# Designing a minibinder for ribosomal protein uS15

The target is the small ribosomal subunit protein uS15 from Streptococcus.

Target sequence: MAISKEKKNEIMAQYARHEGDTGSVEVQVAVLTWEINHLNDHIKQHKKDHATYRGLMKKIGRRRNLLAYLRRTDVNRYRELIHSLGLRR

Starting binder sequence: PTAKELFLKLQNSSGEEFLEVLDALLKKDISEDEFKEAISNLDFRKLSAEQSDGVLEVYEEVMRRKRARQ

Structure prediction before any mutation:
């Protein structure tokens, strides 16, 4: 259920803005996007697991806030991130 | 229409239709259990950022109503 170290390292390698980047908005949003999709898949297969849906909503909220921040502070980075994640506006 | 049906319609809507469906969801008295079931049928990969924000807005309204009844 939780993202593995290996998967997180793959996401960091793909979305890092520089060597050693573990905390940029892009990395955080990419990790959240994977987690959202993973939890969504879990809930589809285990519809009685009510414990996880609250976490799903919380992650959606965090991603929204990070994307809103990035859009306000650096619209070009925002546009590149949205495109690379396949997120529509 | 059920909450499930409206959320599926929201997922497939844009522009004015999206706003109409979202308004209907916000006005509908949806229980937390109905919300959970409806969400379990969505594919969040298919949701736009705007559609995902709409889902969250409905969730916040569902939780606001639940707390008001406690």
């Amino acid at each position: 259920m939780a993202i593995s170290k290996e998967k997180k390292n793959e996401i960091m390698a793909q979305y890092a803005r520089h060597e050693g980047d573990t905390g940029s908005v892009e990395v955080q949003v990419a990790v959240l996007t994977w987690e959202i999709n993973h939890l969504n898949d879990h809930i589809k297969q285990h519809k009685k697991d009510h414990a996880t849906y609250r976490g799903l909503m919380k992650k959606i909220g965090r991603r929204r806030n990070l994307l809103a921040y990035l859009r306000r502070t650096d619209v070009n980075r925002y546009r590149e991130l949205i495109h690379s994640l396949g997120l529509r506006r | 229409p059920t909450a499930k049906e409206l959320f599926l319609k929201l997922q497939n809507s844009s522009g004015e239709e999206f706003l109409e469906v979202l308004d209907a969801l916000l006005k509908k008295d949806i229980s937390e259990d109905e919300f959970k079931e409806a969400i379990s049928n969505l594919d969040f990969r298919k949701l736009s950022a705007e559609q995902s924000d709409g889902v969250l807005e409905v969730y916040e309204e569902v939780m606001r109503r639940k707390r008001a009844r406690q």

All structures here are computed, and each effect on binding is a judgement drawn from how a structure prediction model rates the interface, not a measurement.

## The binder's N-terminus and central loop

The first candidate mutates Pro1 to Met, and predicted affinity is about the same as for the starting design. Neither residue makes a lasting contact with the target from this end of the chain. The starting design remains the reference, the best design so far, on which each new candidate is built and against which it is judged.

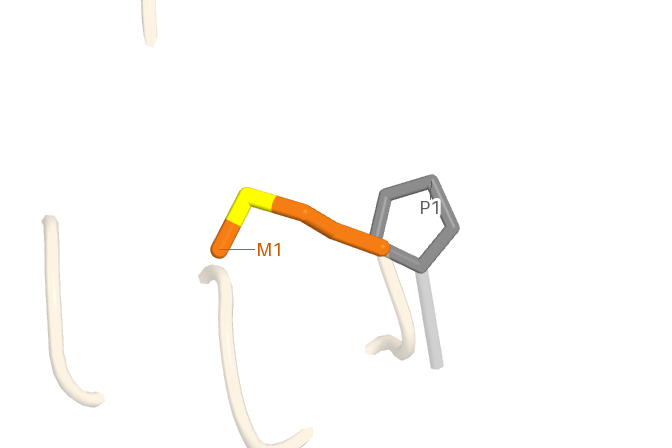
Pro1 to Met, with no target residue near enough to draw; in the close-ups the old side chain is gray, the new one orange and target residues blue. In every panel, a dashed line is a polar contact in that particular model; the text goes by what most predictions agree on, which may be fewer bonds.

Mutating Phe44 to Tyr gives a poorer predicted binder. From the loop between helices 3 and 4, Phe44 rests against the target's Ile36, Asn40, Leu56 and Ile60 and makes a backbone hydrogen bond to Asn40. Tyrosine loses that bond and the Leu56 contact, and the salt bridge from binder Asp43 to target Lys44 also goes. The added hydroxyl is probably hard to accommodate in this largely hydrophobic patch, and Phe44 stays.

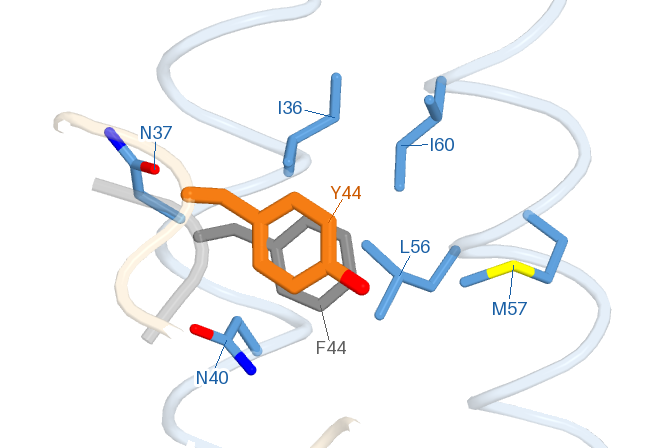
Phe44 to Tyr, among the target's Ile36, Asn40, Leu56 and Ile60.

## Helix 3 and the target's aromatic residues

With Lys36 mutated to Tyr, the design is predicted to bind more tightly. Both side chains lie against the target's His50 and Tyr53, but a flat ring may suit these aromatic partners better than a flexible, charged chain does. The surroundings shift too: binder Glu32 and Phe35 lose their contacts with target Tyr53, while binder Asp43 gains a hydrogen bond to target Asn40 and binder Phe44 reaches target Met57. This candidate becomes the reference.

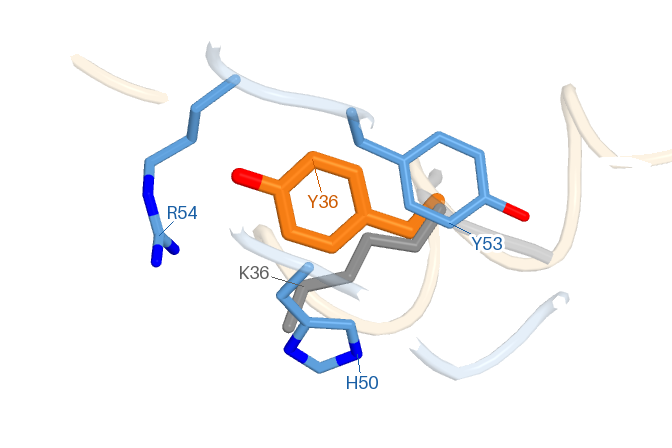
Lys36 to Tyr, beside the target's His50, Tyr53 and Arg54.

## Positions on helices 2 and 4

Mutating Ala24 to Gln leaves predicted affinity essentially unchanged. This helix 2 position has no consistent contact with the target with either side chain, so the new amide has no evident partner there. The mutation is not kept.

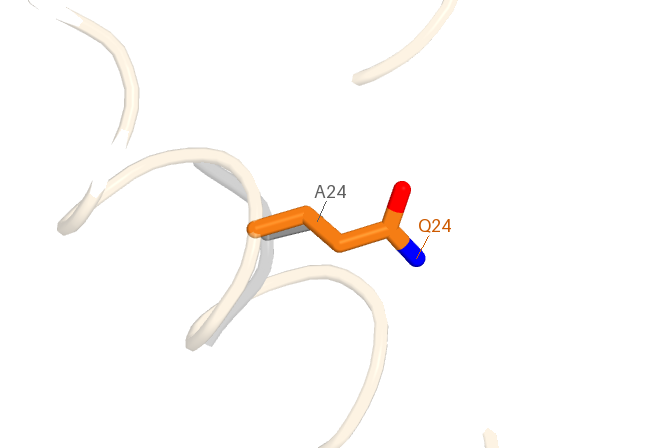
Ala24 to Gln, with no target residue close enough to show.

The candidate that changes Ala68 to Glu comes out level with the reference. Near the end of helix 4, neither residue engages the target. A backbone hydrogen bond appears elsewhere, between binder Asn41 and target Lys44, without a discernible benefit, and Ala68 remains.

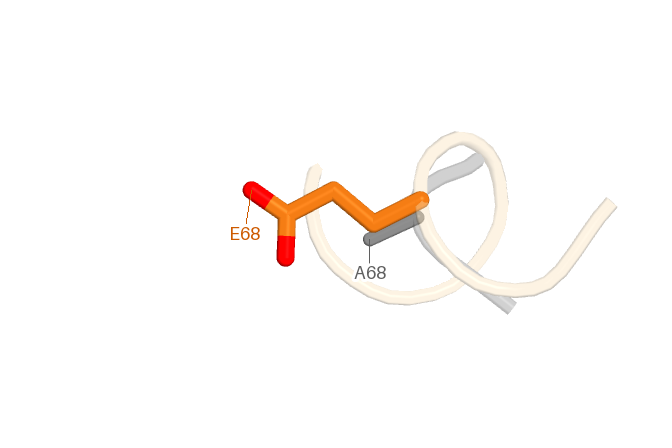
Ala68 to Glu, with no target residue within drawing range.

Changing Ser52 to Trp makes neither a better nor a poorer predicted binder. The small serine on helix 4 only grazes the target's Ile60 and Arg63, whereas tryptophan lies against its Ile36 and Ile60. Other contacts are traded: binder Leu42 gains a backbone hydrogen bond to target Asn40, for example, while binder Ser40 and Asn41 let go of target Lys47. Gains and losses may cancel, and the reference keeps its serine.

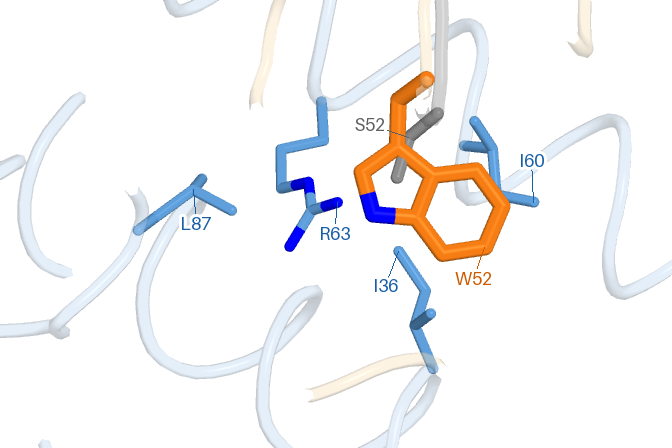
Ser52 to Trp, with the target's Ile36, Ile60, Arg63 and Leu87.

Predicted affinity holds steady when Glu57 is mutated to Asp. Glutamate makes only marginal contact with target Arg64, and the shorter aspartate forms a salt bridge with it. An extra ion pair may be worth little where water competes for the charges and binder Glu60 already pairs with the same arginine. The reference is unchanged.

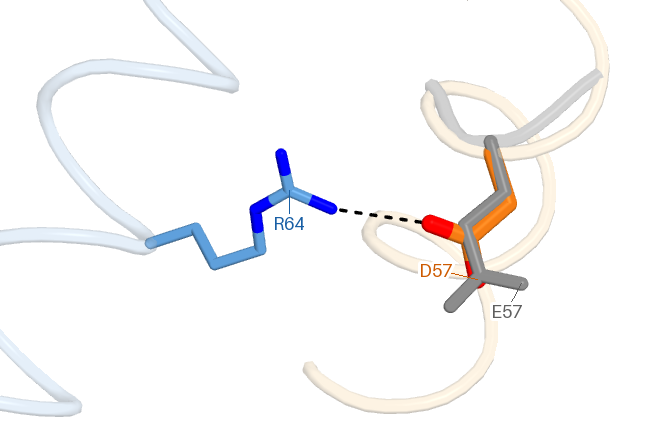
Glu57 to Asp, next to the target's Arg64.

With Glu50 mutated to Ala, the design is predicted to bind about as tightly as before. Both residues merely brush Arg88 and Arg89 at the target's C-terminus. Although its charge complements theirs, the glutamate seems to contribute little, and removing it brings no advantage to carry forward.

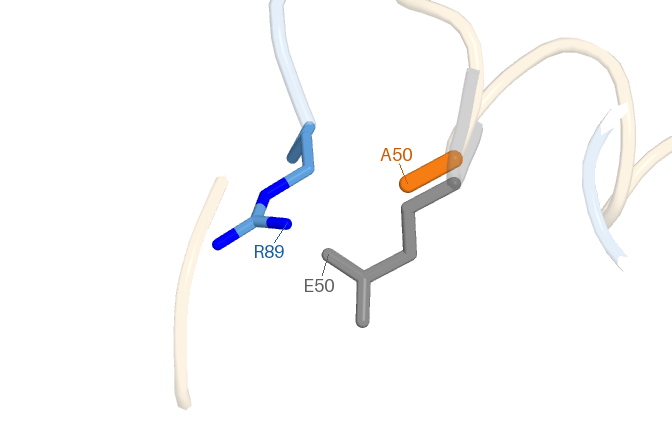
Glu50 to Ala, near the target's Arg89.

## The central loop and its flanking helices

Mutating Leu47 to Met increases predicted affinity. Neither side chain at this loop position holds a contact with the target, so direct contacts do not explain the result. Nearby, binder Leu42 gains a backbone hydrogen bond to target Asn40 as binder Asp43 loses its own bond to that residue, and binder Phe44 exchanges target Met57 for Ile36. Methionine may help the loop settle differently, though similar shifts accompany Trp52 without a gain. The new reference carries Tyr36 and Met47.

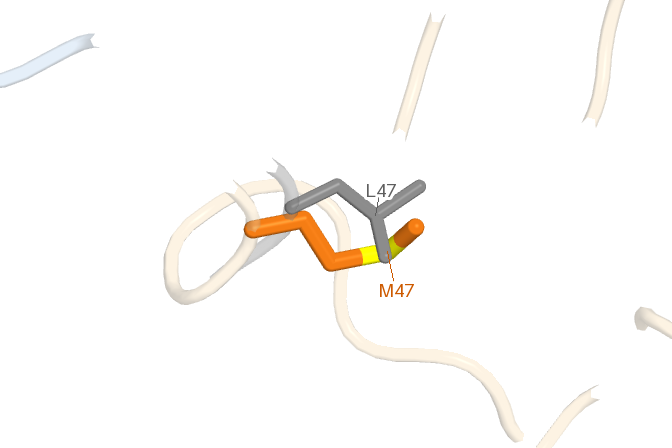
Leu47 to Met, with no target residue near enough to appear.

The charge reversal Glu60 to Arg comes out about even in the prediction. On helix 4, a salt bridge with target Arg64 gives way to two positive charges close together, and binder Leu56 loses its contact with that arginine. However, binder Glu57 now forms a salt bridge with Arg64, which plausibly compensates. Glu60 is retained.

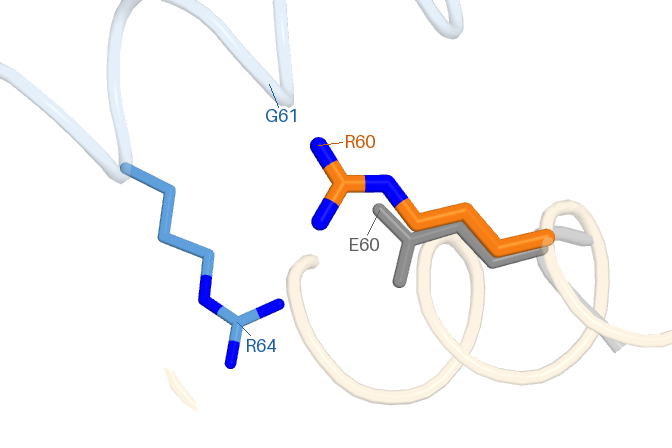
Glu60 to Arg, with the target's Gly61 and Arg64.

The candidate that mutates Val55 to Ile is predicted to bind more weakly. Valine on helix 4 sits against target Met57. Isoleucine, despite its extra carbon, fails to keep that contact, and the neighbouring binder Leu56 loses Met57 as well. This suggests a close fit in which a little more bulk disturbs the packing, and Val55 stays.

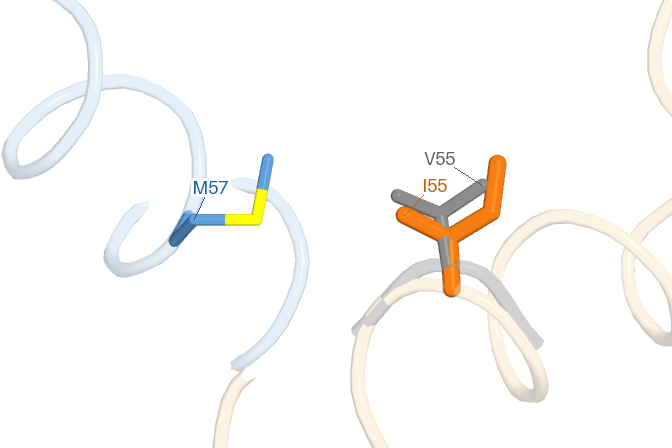
Val55 to Ile, beside the target's Met57.

Predicted affinity decreases sharply on mutating Phe44 to His. Histidine still touches the target's Asn40 and Leu56 but no longer its Ile36 or Ile60, and the backbone hydrogen bonds from binder positions 42 and 44 to Asn40 both disappear. The smaller, more polar ring probably fills the hydrophobic patch poorly. Together with the tyrosine result, this points to a need for a nonpolar ring, and the reference keeps phenylalanine.

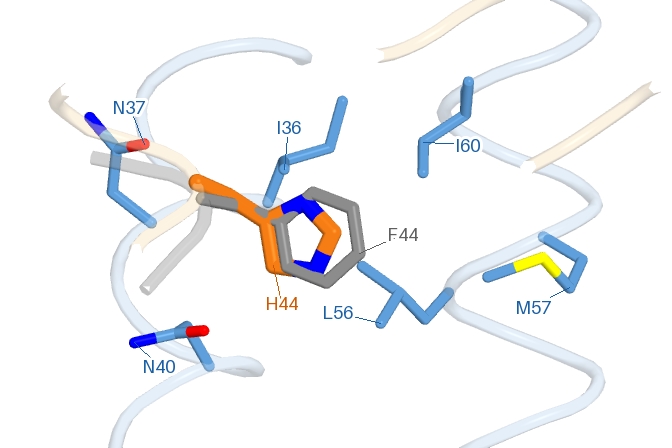
Phe44 to His, among the target's Ile36, Asn40, Leu56 and Ile60.

One residue earlier, mutating Asp43 to Lys yields an equally good predicted binder. The salt bridge with target Lys44 is lost, and the new lysine only skims the target's Asn40 and Lys44. That ion pair appears dispensable, perhaps because the lysine can turn toward solvent at little cost. The reference stands.

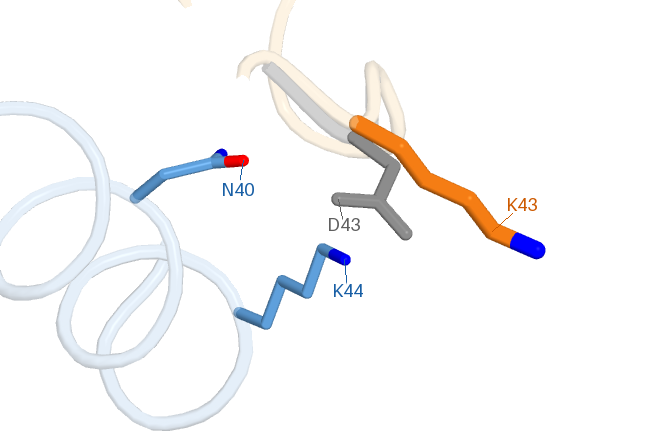
Asp43 to Lys, near the target's Asn40 and Lys44.

The candidate that changes Leu42 to Glu comes out far behind in the prediction. Both residues make the same backbone hydrogen bond to target Asn40, so the interface contacts do not account for the drop. One possibility is that leucine supports the loop from within the binder, where a charged group would be costly to bury. Leu42 is kept.

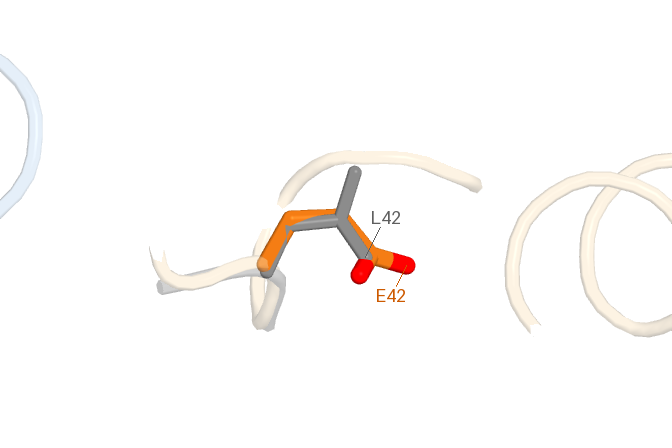
Leu42 to Glu, with no target residue close enough to be drawn.

Back on helix 4, mutating Ser52 to Tyr decreases predicted affinity. Tyrosine rests on target Ile60, which serine hardly reaches, and the binder gains contacts with the target's Arg64, Arg88 and Arg89. In exchange, binder Leu42 loses its bond to target Asn40, binder Phe44 loses target Ile36, and binder Val55 loses target Met57. These central contacts seem to outweigh those with the arginines. Since tryptophan is tolerated here in an earlier reference, size alone is an unlikely cause, and the way the ring sits may matter more. Ser52 remains.

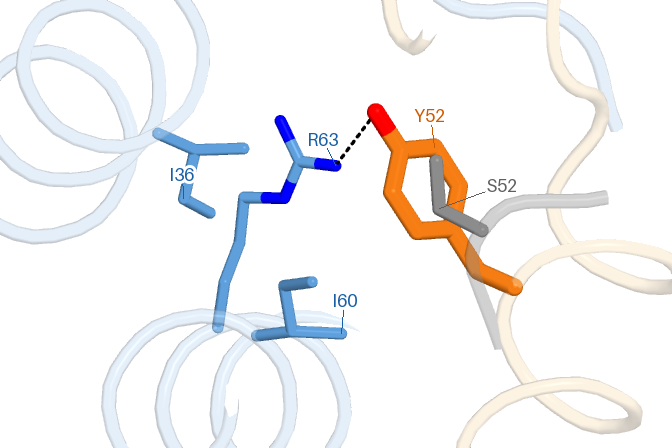
Ser52 to Tyr, with the target's Ile36, Ile60 and Arg63.

Mutating Asn41 to Phe, at the end of helix 3, gives a better predicted binder. Asparagine hydrogen-bonds to target Lys47, whereas phenylalanine makes only glancing contact with it, and binder Ser48 also loses its contact with target Arg88. These losses do not explain the improvement. The ring might steady the junction between helix and loop, but that is conjecture. This candidate becomes the reference.

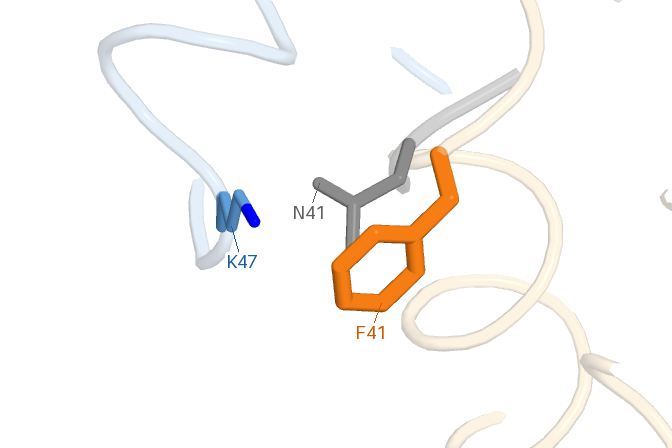
Asn41 to Phe, next to the target's Lys47.

## The whole interface

The best design overall combines Lys36 to Tyr, Leu47 to Met and Asn41 to Phe. It is predicted to bind far more tightly than the starting design, and its interface is modelled with confidence.

Final binder sequence: PTAKELFLKLQNSSGEEFLEVLDALLKKDISEDEFYEAISFLDFRKMSAEQSDGVLEVYEEVMRRKRARQ

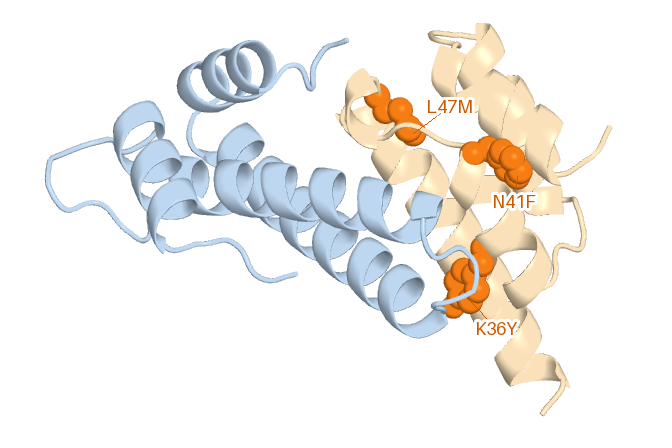
The final complex, with the target pale blue, the binder pale orange and the side chains that differ from the start shown as orange spheres.

The predictions favor a binder built around a nonpolar ring at position 44, where phenylalanine covers the target's Ile36, Leu56 and Ile60 while backbone hydrogen bonds from positions 42 and 44 hold target Asn40. They prefer a compact valine at 55, which joins binder Phe35, Leu56 and Tyr59 around target Met57, and an aromatic tyrosine at 36 against the target's His50 and Tyr53. In and beside the loop they favor hydrophobic Phe41, Leu42 and Met47, possibly for shaping the binder itself.

Individual salt bridges to the target's Lys44 and Arg64 appear to matter less, and the mutations tried at binder positions 1, 24, 50 and 68 make little predicted difference. What the predictions disfavor is a polar ring at 44, a negative charge at 42, the bulkier isoleucine at 55 and tyrosine at 52.